Designing a nanobody against a bacterial sigma factor

Target, a bacterial sigma factor: AAVALRRDRDAFMRLYDHFMPRLCQYLRGIGSPDAIAEELAQEAMLRLWQHASTYNPARSAASTWLFRIARNLHIDRFRREPT

Starting nanobody, numbered sequentially along the chain: DVQLVESGGGLVQAGGSLRVSCAASGRTDDTLYMGWFRQAPGKEREFVAAILLIVDRTYYADSVKGRFTISRDSAKNTVYLQMNSLKPEDTAVYYCAATNSVRSYRILREEGWAYWGQGTQVTVSS

The two are predicted to dock like this:
């Protein structure tokens, strides 16, 4: 279990390094301020981590899921917390 | 549930260094962050440092940035706070904390953390 979790963590770290800048860029492009874009991108990545035991993602499948989640988080943030 | 046990507190002279440790046990699989808060007499508990365990991303209060380093043992659910260049105003009870919150803005406030240790006293003499 510990070895499997550590190995899964290494794969996740590679996804994290790949997707964090791309998610931030996407979120800024649809209107998120920089600090909010980082928060929402990280939340999307952590949601992926929390579901990893029931999900066996290839990079392309993770990409589709992550950008969908990030977009929904952006919409929810600016609909629920108007400024 | 998660149990947290701090160790390593003590008395140190100003300018000195001290390392405190926090061991997590129990149901730790869902823990996303571990971190440190501190409470000086007469003050509210304040954020010191945190680490996002899965990617080792670290966060620091401005008052300790550059002097304190949070780290973890990759093989254990243990985090460390290395405190260098200590000042009398660093004197406090240091509390370890853990949370499974995905929202990073909640980690700066004590209300964002679900599990707490009993605390370890750090005293910095002038």
């Amino acid at each position: 279990a510990a070895v499997a979790l550590r190995r899964d963590r290494d794969a996740f770290m590679r996804l994290y390094d790949h997707f964090m800048p791309r998610l931030c860029q996407y979120l800024r492009g649809i209107g998120s301020p920089d600090a909010i874009a980082e928060e929402l991108a990280q939340e999307a990545m952590l949601r992926l981590w929390q579901h990893a035991s029931t999900y066996n993602p290839a990079r392309s499948a993770a990409s589709t899921w992550l950008f969908r989640i990030a977009r929904n988080l952006h919409i929810d943030r600016f609909r629920r917390e108007p400024t | 549930d998660v149990q947290l046990v701090e160790s390593g507190g003590g008395l140190v002279q100003a300018g000195g260094s001290l390392r405190v440790s926090c061991a997590a046990s129990g149901r730790t699989d869902d823990t996303l962050y571990m971190g440190w808060f501190r409470q000086a007499p007469g003050k509210e508990r304040e954020f010191v440092a945190a680490i996002l365990l899965i990617v080792d991303r670290t966060y620091y209060a401005d008052s300790v940035k550059g002097r304190f380093t949070i780290s973890r043992d990759s093989a254990k659910n243990t985090v460390y706070l290395q405190m260098n260049s200590l000042k009398p105003e660093d004197t406090a009870v240091y509390y370890c904390a853990a949370t499974n919150s995905v929202r990073s803005y909640r980690i700066l406030r004590e209300e964002g953390w679900a599990y707490w240790g009993q605390g370890t006293q750090v005293t910095v003499s002038s």

All structures and outcomes here are computed predictions, and none has been checked by experiment.

Trial 1. The starting nanobody, our first working design, receives R57P/Y59H/N100S/Y105N. In CDR2, R57 forms a salt bridge with target E38 and hydrogen bonds to target Y16 and Q42, while Y59 also bonds to Q42. In CDR3, the N100 backbone bonds to target Q50, and Y105 rests on target E39. The variant ranks far worse and is dropped. It has no reliable pose. Proline cannot replace arginine's polar contacts, but any of the four mutations could contribute.

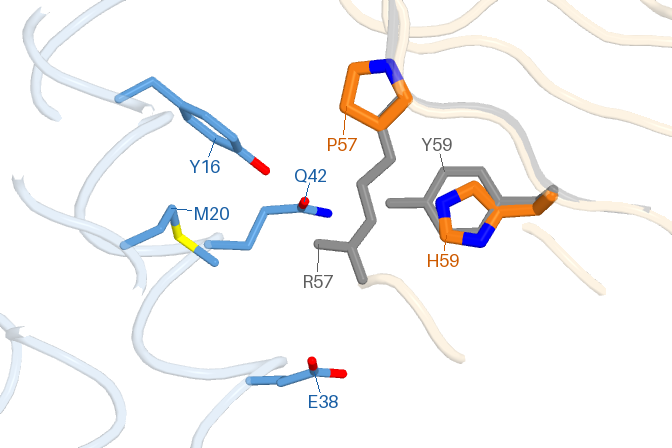
R57P and Y59H overlaid on the earlier pose near target Y16, E38 and Q42, with old side chains gray, new ones orange and target residues blue. Only one of the repeated predictions is pictured each time, with dashes for its possible hydrogen bonds; only those that persist from model to model count as bonds in the text.

Trial 2. Next comes I54L/V102T. I54 in CDR2 lies against target F12 and W49, with a backbone hydrogen bond to target R9. V102 in CDR3 touches target E43 and L46. Predicted affinity increases, and this becomes the working design. L54 keeps both aromatic contacts, though the backbone bond is absent here. T102 hydrogen bonds to E43 and packs against target L46, R47 and Q50. Threonine has roughly valine's shape but adds a hydroxyl, which plausibly suits this partly polar site, although leucine may share the credit.

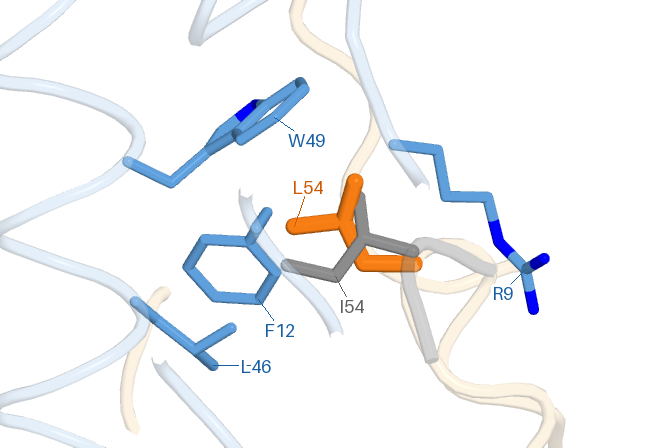
I54L among target R9, F12, L46 and W49.

Trial 3. The mutations are Y33F/L54V/D56G/R57K. Y33 in CDR1 hydrogen bonds to target Q42 and touches target L46, and L54 sits against target F12 and W49. D56 has no stable partner, while R57 engages target E38 and Q42. Computed binding goes down sharply, so the working design stays. No dependable pose emerges. Removing a hydroxyl, shortening a hydrophobic side chain and loosening the loop with glycine could each matter.

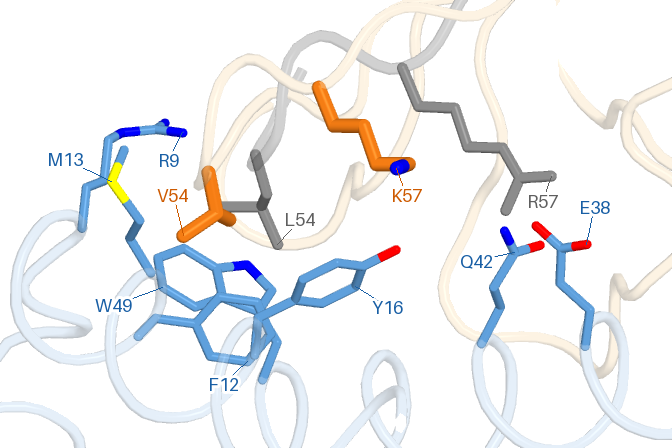
L54V and R57K near target F12, E38, Q42 and W49.

Trial 4. Consider V55T/R103K. V55 in CDR2 touches target F12, M13 and Y16. R103 in CDR3 forms a salt bridge with target E43 but lies near the like-charged target R47. The pair is predicted to be helpful and is carried forward. T55 keeps M13 and Y16, but both it and binder L54 lose touch with F12. K103 rests against E43, still near R47. No added contact explains the gain.

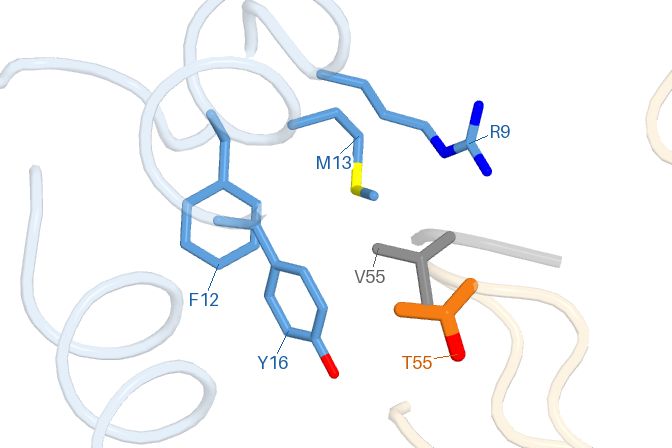
V55T beside target F12, M13 and Y16.

Trial 5. Y33F/R57K alters two residues that hydrogen bond to target Q42. Y33 also touches target L46, and R57 pairs with target E38. This combination is expected to reduce affinity greatly and is discarded. The model cannot place it with confidence. Phenylalanine lacks the hydroxyl and lysine offers fewer hydrogen bond donors than arginine, so Q42 may lose two partners at once.

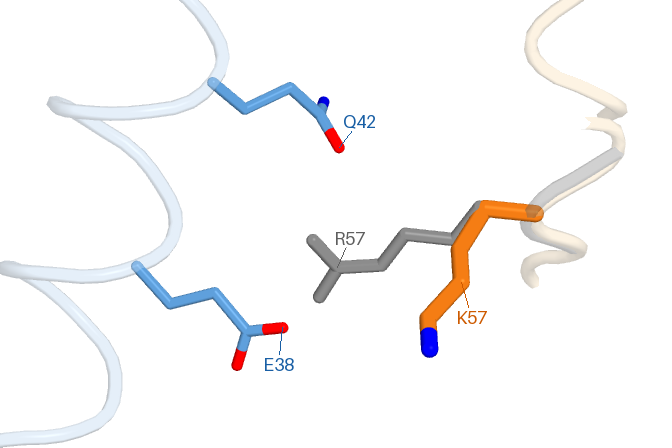
R57K overlaid on the earlier pose beside target E38 and Q42.

Trial 6. In Y33F/Y105E, the tyrosine that contacts target Q42 and L46 changes along with Y105, which only grazes target E39 and R77. The ranking is about the same, and the working design is retained. F33 keeps L46 but loses the Q42 bond. E105 gains a salt bridge with R77 while approaching the target's acidic E39, E43 and E81, so attraction and repulsion may cancel. The hydroxyl at binder position 33 appears dispensable while R57 is present.

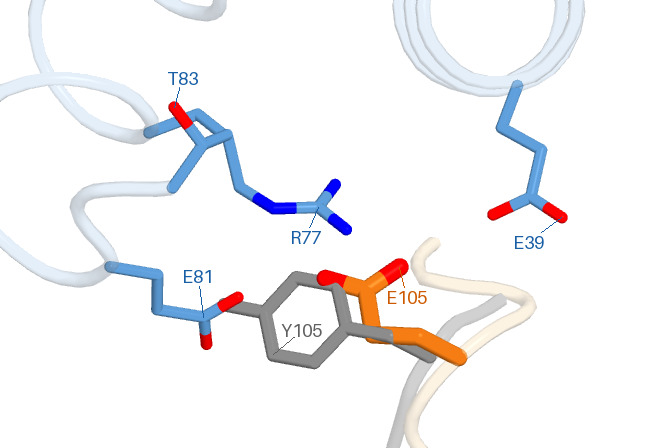
Y105E near target E39, R77 and E81.

Trial 7. L32Y/L53Y introduces two aromatic rings. L32 in CDR1 nestles against target L46 and Q50, whereas L53 in CDR2 only brushes target R9. Predicted affinity decreases steeply, and neither mutation is kept. Y32 contacts target W49 and Q50 but leaves L46, and Y53 remains marginal. Binder L54 regains target F12, yet binder N100 loses its backbone bond to Q50. The larger ring at position 32 may disturb the fit around Q50.

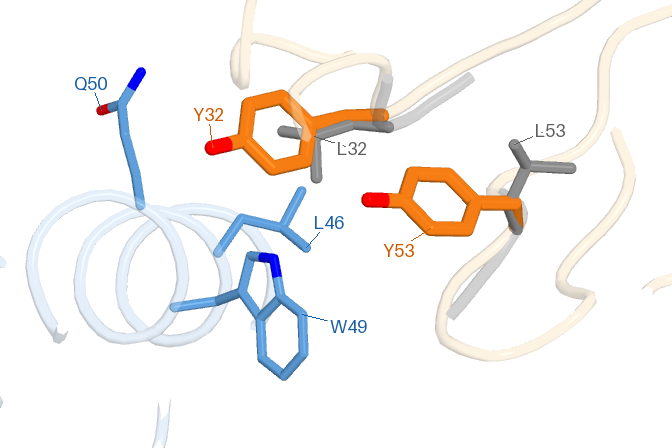
L32Y and L53Y, shown with target L46, W49 and Q50.

Trial 8. Now take D56E/R57K/S101T/E111S. Only R57 has steady contacts, its salt bridge with target E38 and hydrogen bond to target Q42. The variant ranks better and becomes the working design. K57 keeps the salt bridge without the Q42 bond, and binder L54 touches target F12 again. E56, T101 and S111 have no lasting partners, so the source of the gain is unclear. Together with trials 5 and 6, this suggests that Q42 can spare its bond from binder position 33 or 57, but perhaps not both.

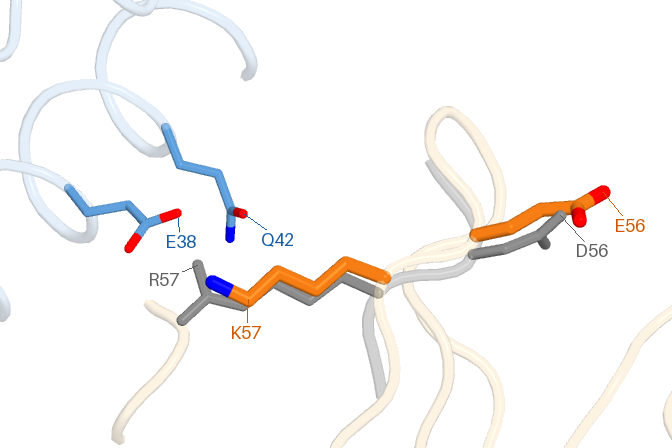
R57K and D56E near target E38 and Q42.

Trial 9. D30E/Y33T changes CDR1. D30 has no regular contact, while Y33 bonds to target Q42 and leans on target L46. The pair is predicted to be very harmful and is set aside. No convincing pose results. Threonine is probably too short to do either of tyrosine's jobs, though D30E is not tested separately.

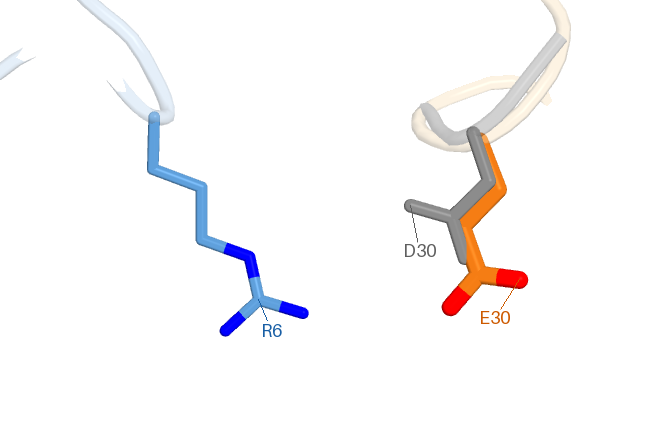
D30E overlaid on the earlier pose near target R6.

Trial 10. K103Y/S104Y changes neighbors in CDR3. In the current model, K103 forms a salt bridge with target E43 and lies close to target R47, while S104 skims target E39 and Q42. Computed binding goes down, leaving the working design in place. Y103 touches target E43 and L73 and hydrogen bonds to R47. Y104 rests on E39 and makes a backbone bond to E43. These added contacts apparently fail to repay the lost charge pair or the cost of fitting two rings.

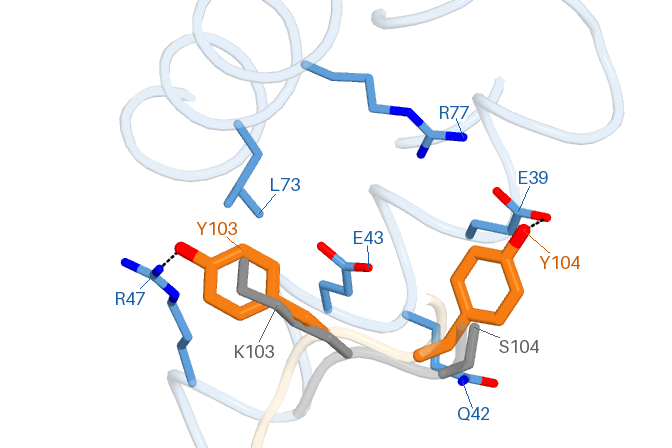
K103Y and S104Y near target E39, E43, R47 and L73.

Trial 11. T55V/K103E restores valine where T55 touches target M13 and Y16, and reverses the charge that pairs with target E43. The result ranks worse and is not adopted. V55 has the same partners as threonine, but E103 places a negative charge against E43. That repulsion is the likelier cause, although the reversion may contribute.

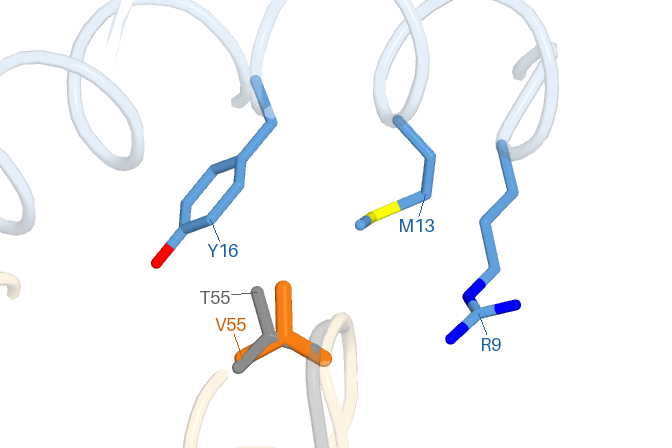
T55V beside target R9, M13 and Y16.

Trial 12. L32A/L54E/Y59F/N100D involves all three loops. L32 touches target L46 and Q50, and L54 packs against target R9, F12 and W49, with its backbone bond to R9 present again. Y59 bonds to target Q42, and the N100 backbone to Q50. Predicted affinity decreases greatly, and the set is rejected. The nanobody adopts a different pose: A32 and D100 have no stable contacts, E54 just reaches target A35, and F59 lies on target E39, Q42 and L46. Losing two hydrophobic anchors plausibly drives the shift.

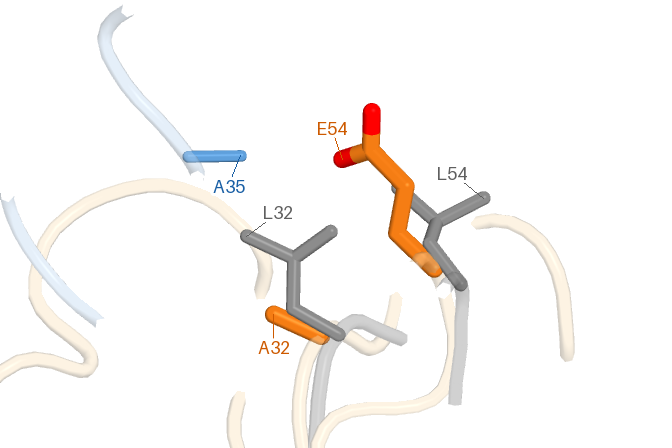
L54E and L32A near target A35, with the earlier binder overlaid on the variant's pose.

Trial 13. With L32Y/K57N, we replace the leucine on target L46 and Q50 and the lysine paired with target E38. This ranks far worse, so the working design stands. N57 bonds to target Q42 but forms no salt bridge. Y32 again trades L46 for target W49, and binder N100 again loses its Q50 bond. Binder T102 also loses target R47, while binder Y105 gains target E39. Both the ring and the missing charge are plausible liabilities.

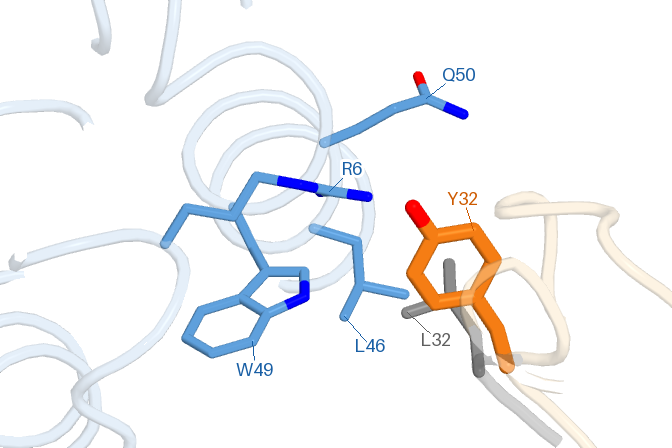
L32Y beside target L46, W49 and Q50.

Trial 14. The next pair is L53F/T102D. L53 has only a glancing contact with target R9. T102 hydrogen bonds to target E43 and fits against target L46, R47 and Q50. Computed binding goes far down, and the variant is dropped. Its placement is uncertain. Aspartate would probably repel E43, but a ring at binder position 53 also appeared in trial 7 and may carry its own cost.

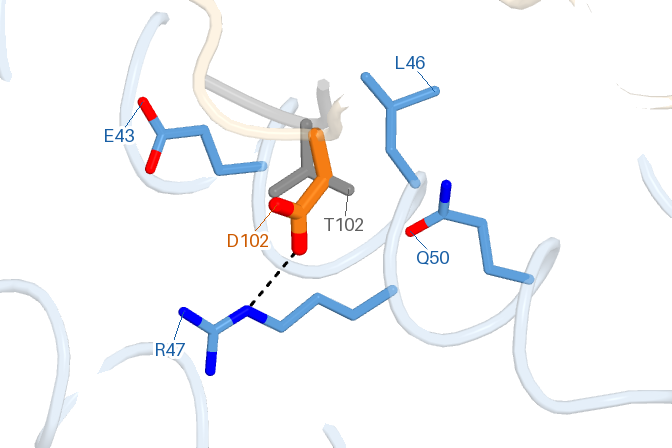
T102D among target E43, L46, R47 and Q50.

Trial 15. L52F/L54I alters two CDR2 leucines. L52 sits on target Q42 and L46, and L54 on target R9, F12 and W49. A large reduction in affinity is expected, and neither change is retained. No trustworthy pose is found. Since the starting design docks with isoleucine at position 54, crowding by F52 is the stronger suspect.

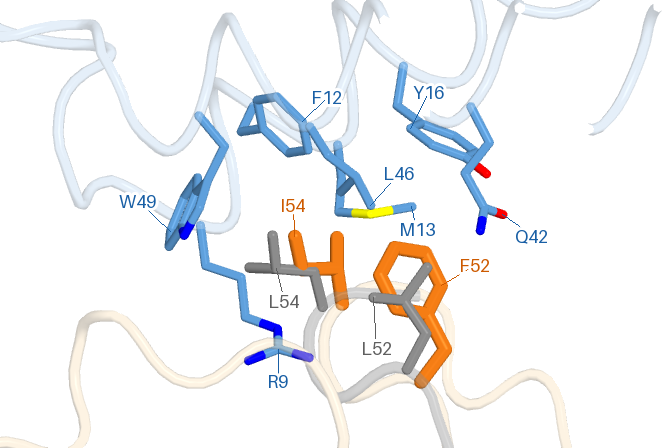
L54I and L52F near target F12, Q42, L46 and W49.

Trial 16. L32F/Y33D changes both CDR1 residues that touch target L46. L32 also meets target Q50, and Y33 bonds to target Q42. The variant ranks much worse and is discarded. The model settles on no clear pose. Aspartate would put a short, charged side chain beside hydrophobic L46, and the bulk of F32 may add to the penalty.

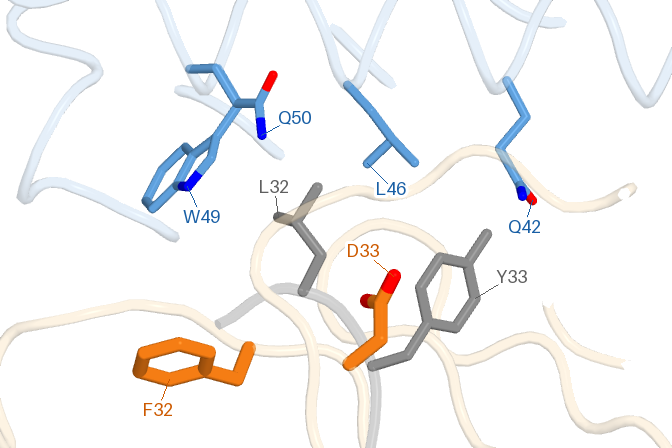
L32F and Y33D overlaid on the earlier pose near target Q42, L46, W49 and Q50.

Trial 17. In L54D/Y105V, L54 is the residue lodged against target R9, F12 and W49, while Y105 lightly touches target E39 and R77. These mutations are predicted to be strongly harmful and are not kept. The pose is again unresolved. Position 105 tolerated a change in trial 6, so suspicion falls on D54. As with glutamate in trial 12, an acid seems poorly suited to this aromatic patch, despite nearby R9.

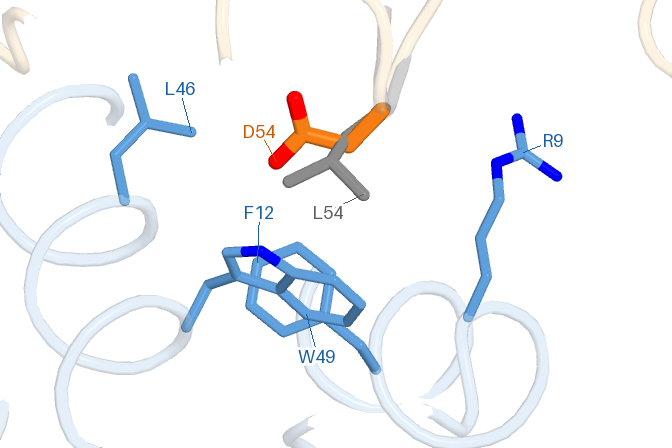
L54D overlaid on the earlier pose near target R9, F12 and W49.

Trial 18. L32F/K103R enlarges the residue on target L46 and Q50 and restores arginine opposite target E43 and R47. Predicted affinity decreases, so the working design is unchanged. F32 keeps both partners and adds target W49. R103 retains the E43 salt bridge, still near R47, and binder Y105 gains contact with target R77. However, binder N100 loses its Q50 bond, as in both L32Y variants. That recurrence suggests a ring at position 32 is disruptive, though R103 may contribute.

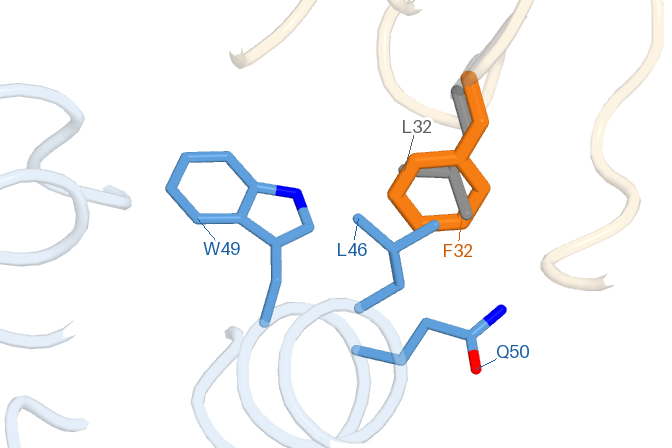
L32F beside target L46, W49 and Q50.

Trial 19. L52F/T102H replaces the leucine on target Q42 and L46 and the threonine that bonds to target E43 and touches target L46, R47 and Q50. Computed binding goes down markedly, and the variant is rejected. It yields no credible pose. Both sites adjoin L46 and may lack room for a ring, but their effects cannot be separated.

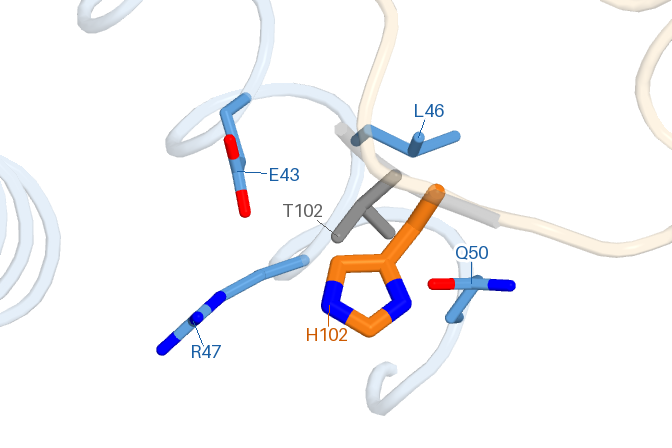
T102H among target E43, L46, R47 and Q50.

The best design comes from trial 8 and carries I54L/V55T/D56E/R57K/S101T/V102T/R103K/E111S. It ranks far better than the start, with moderate confidence in its predicted interface.

Final sequence: DVQLVESGGGLVQAGGSLRVSCAASGRTDDTLYMGWFRQAPGKEREFVAAILLLTEKTYYADSVKGRFTISRDSAKNTVYLQMNSLKPEDTAVYYCAATNTTKSYRILRESGWAYWGQGTQVTVSS

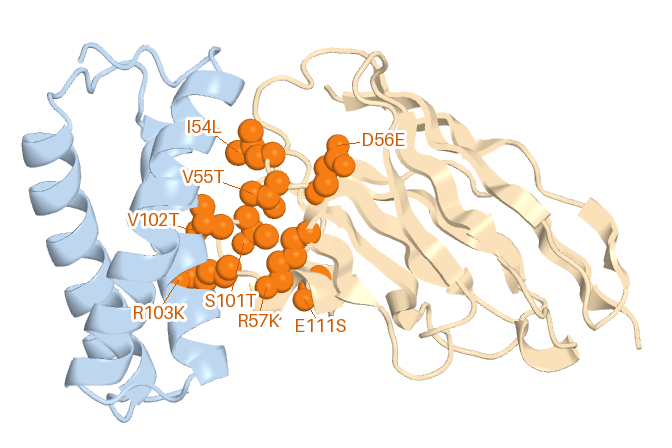
The final complex, with the target pale blue, the binder pale orange and side chains that differ from the start as orange spheres.

The predictions favor compact hydrophobic side chains on the target's helices. Binder L54 covers target F12 and W49 and makes a backbone bond to R9. Binder L32 and L52, with the ring of Y33, gather around target L46, while the small T55 rests on target M13 and Y16.

Around this packing, the predictions favor matched polar partners. Binder Y33 and Y59 hydrogen bond to target Q42, the N100 backbone to target Q50, and the small, hydroxyl-bearing T102 to target E43. Positive side chains at binder positions 57 and 103, both lysine in the best design, pair with target E38 and E43.

Because the mutations came in groups, the cautions are inferences. The predictions disfavor rings at binder positions 32, 52, 53 and 102, acids at 54, 102 and 103, short side chains at 33, and loss of the positive charge at 57 or 103. They also disfavor stripping target Q42 of several partners at once. Preserving the close fit and charge pairs appears to matter more than adding contacts with larger side chains.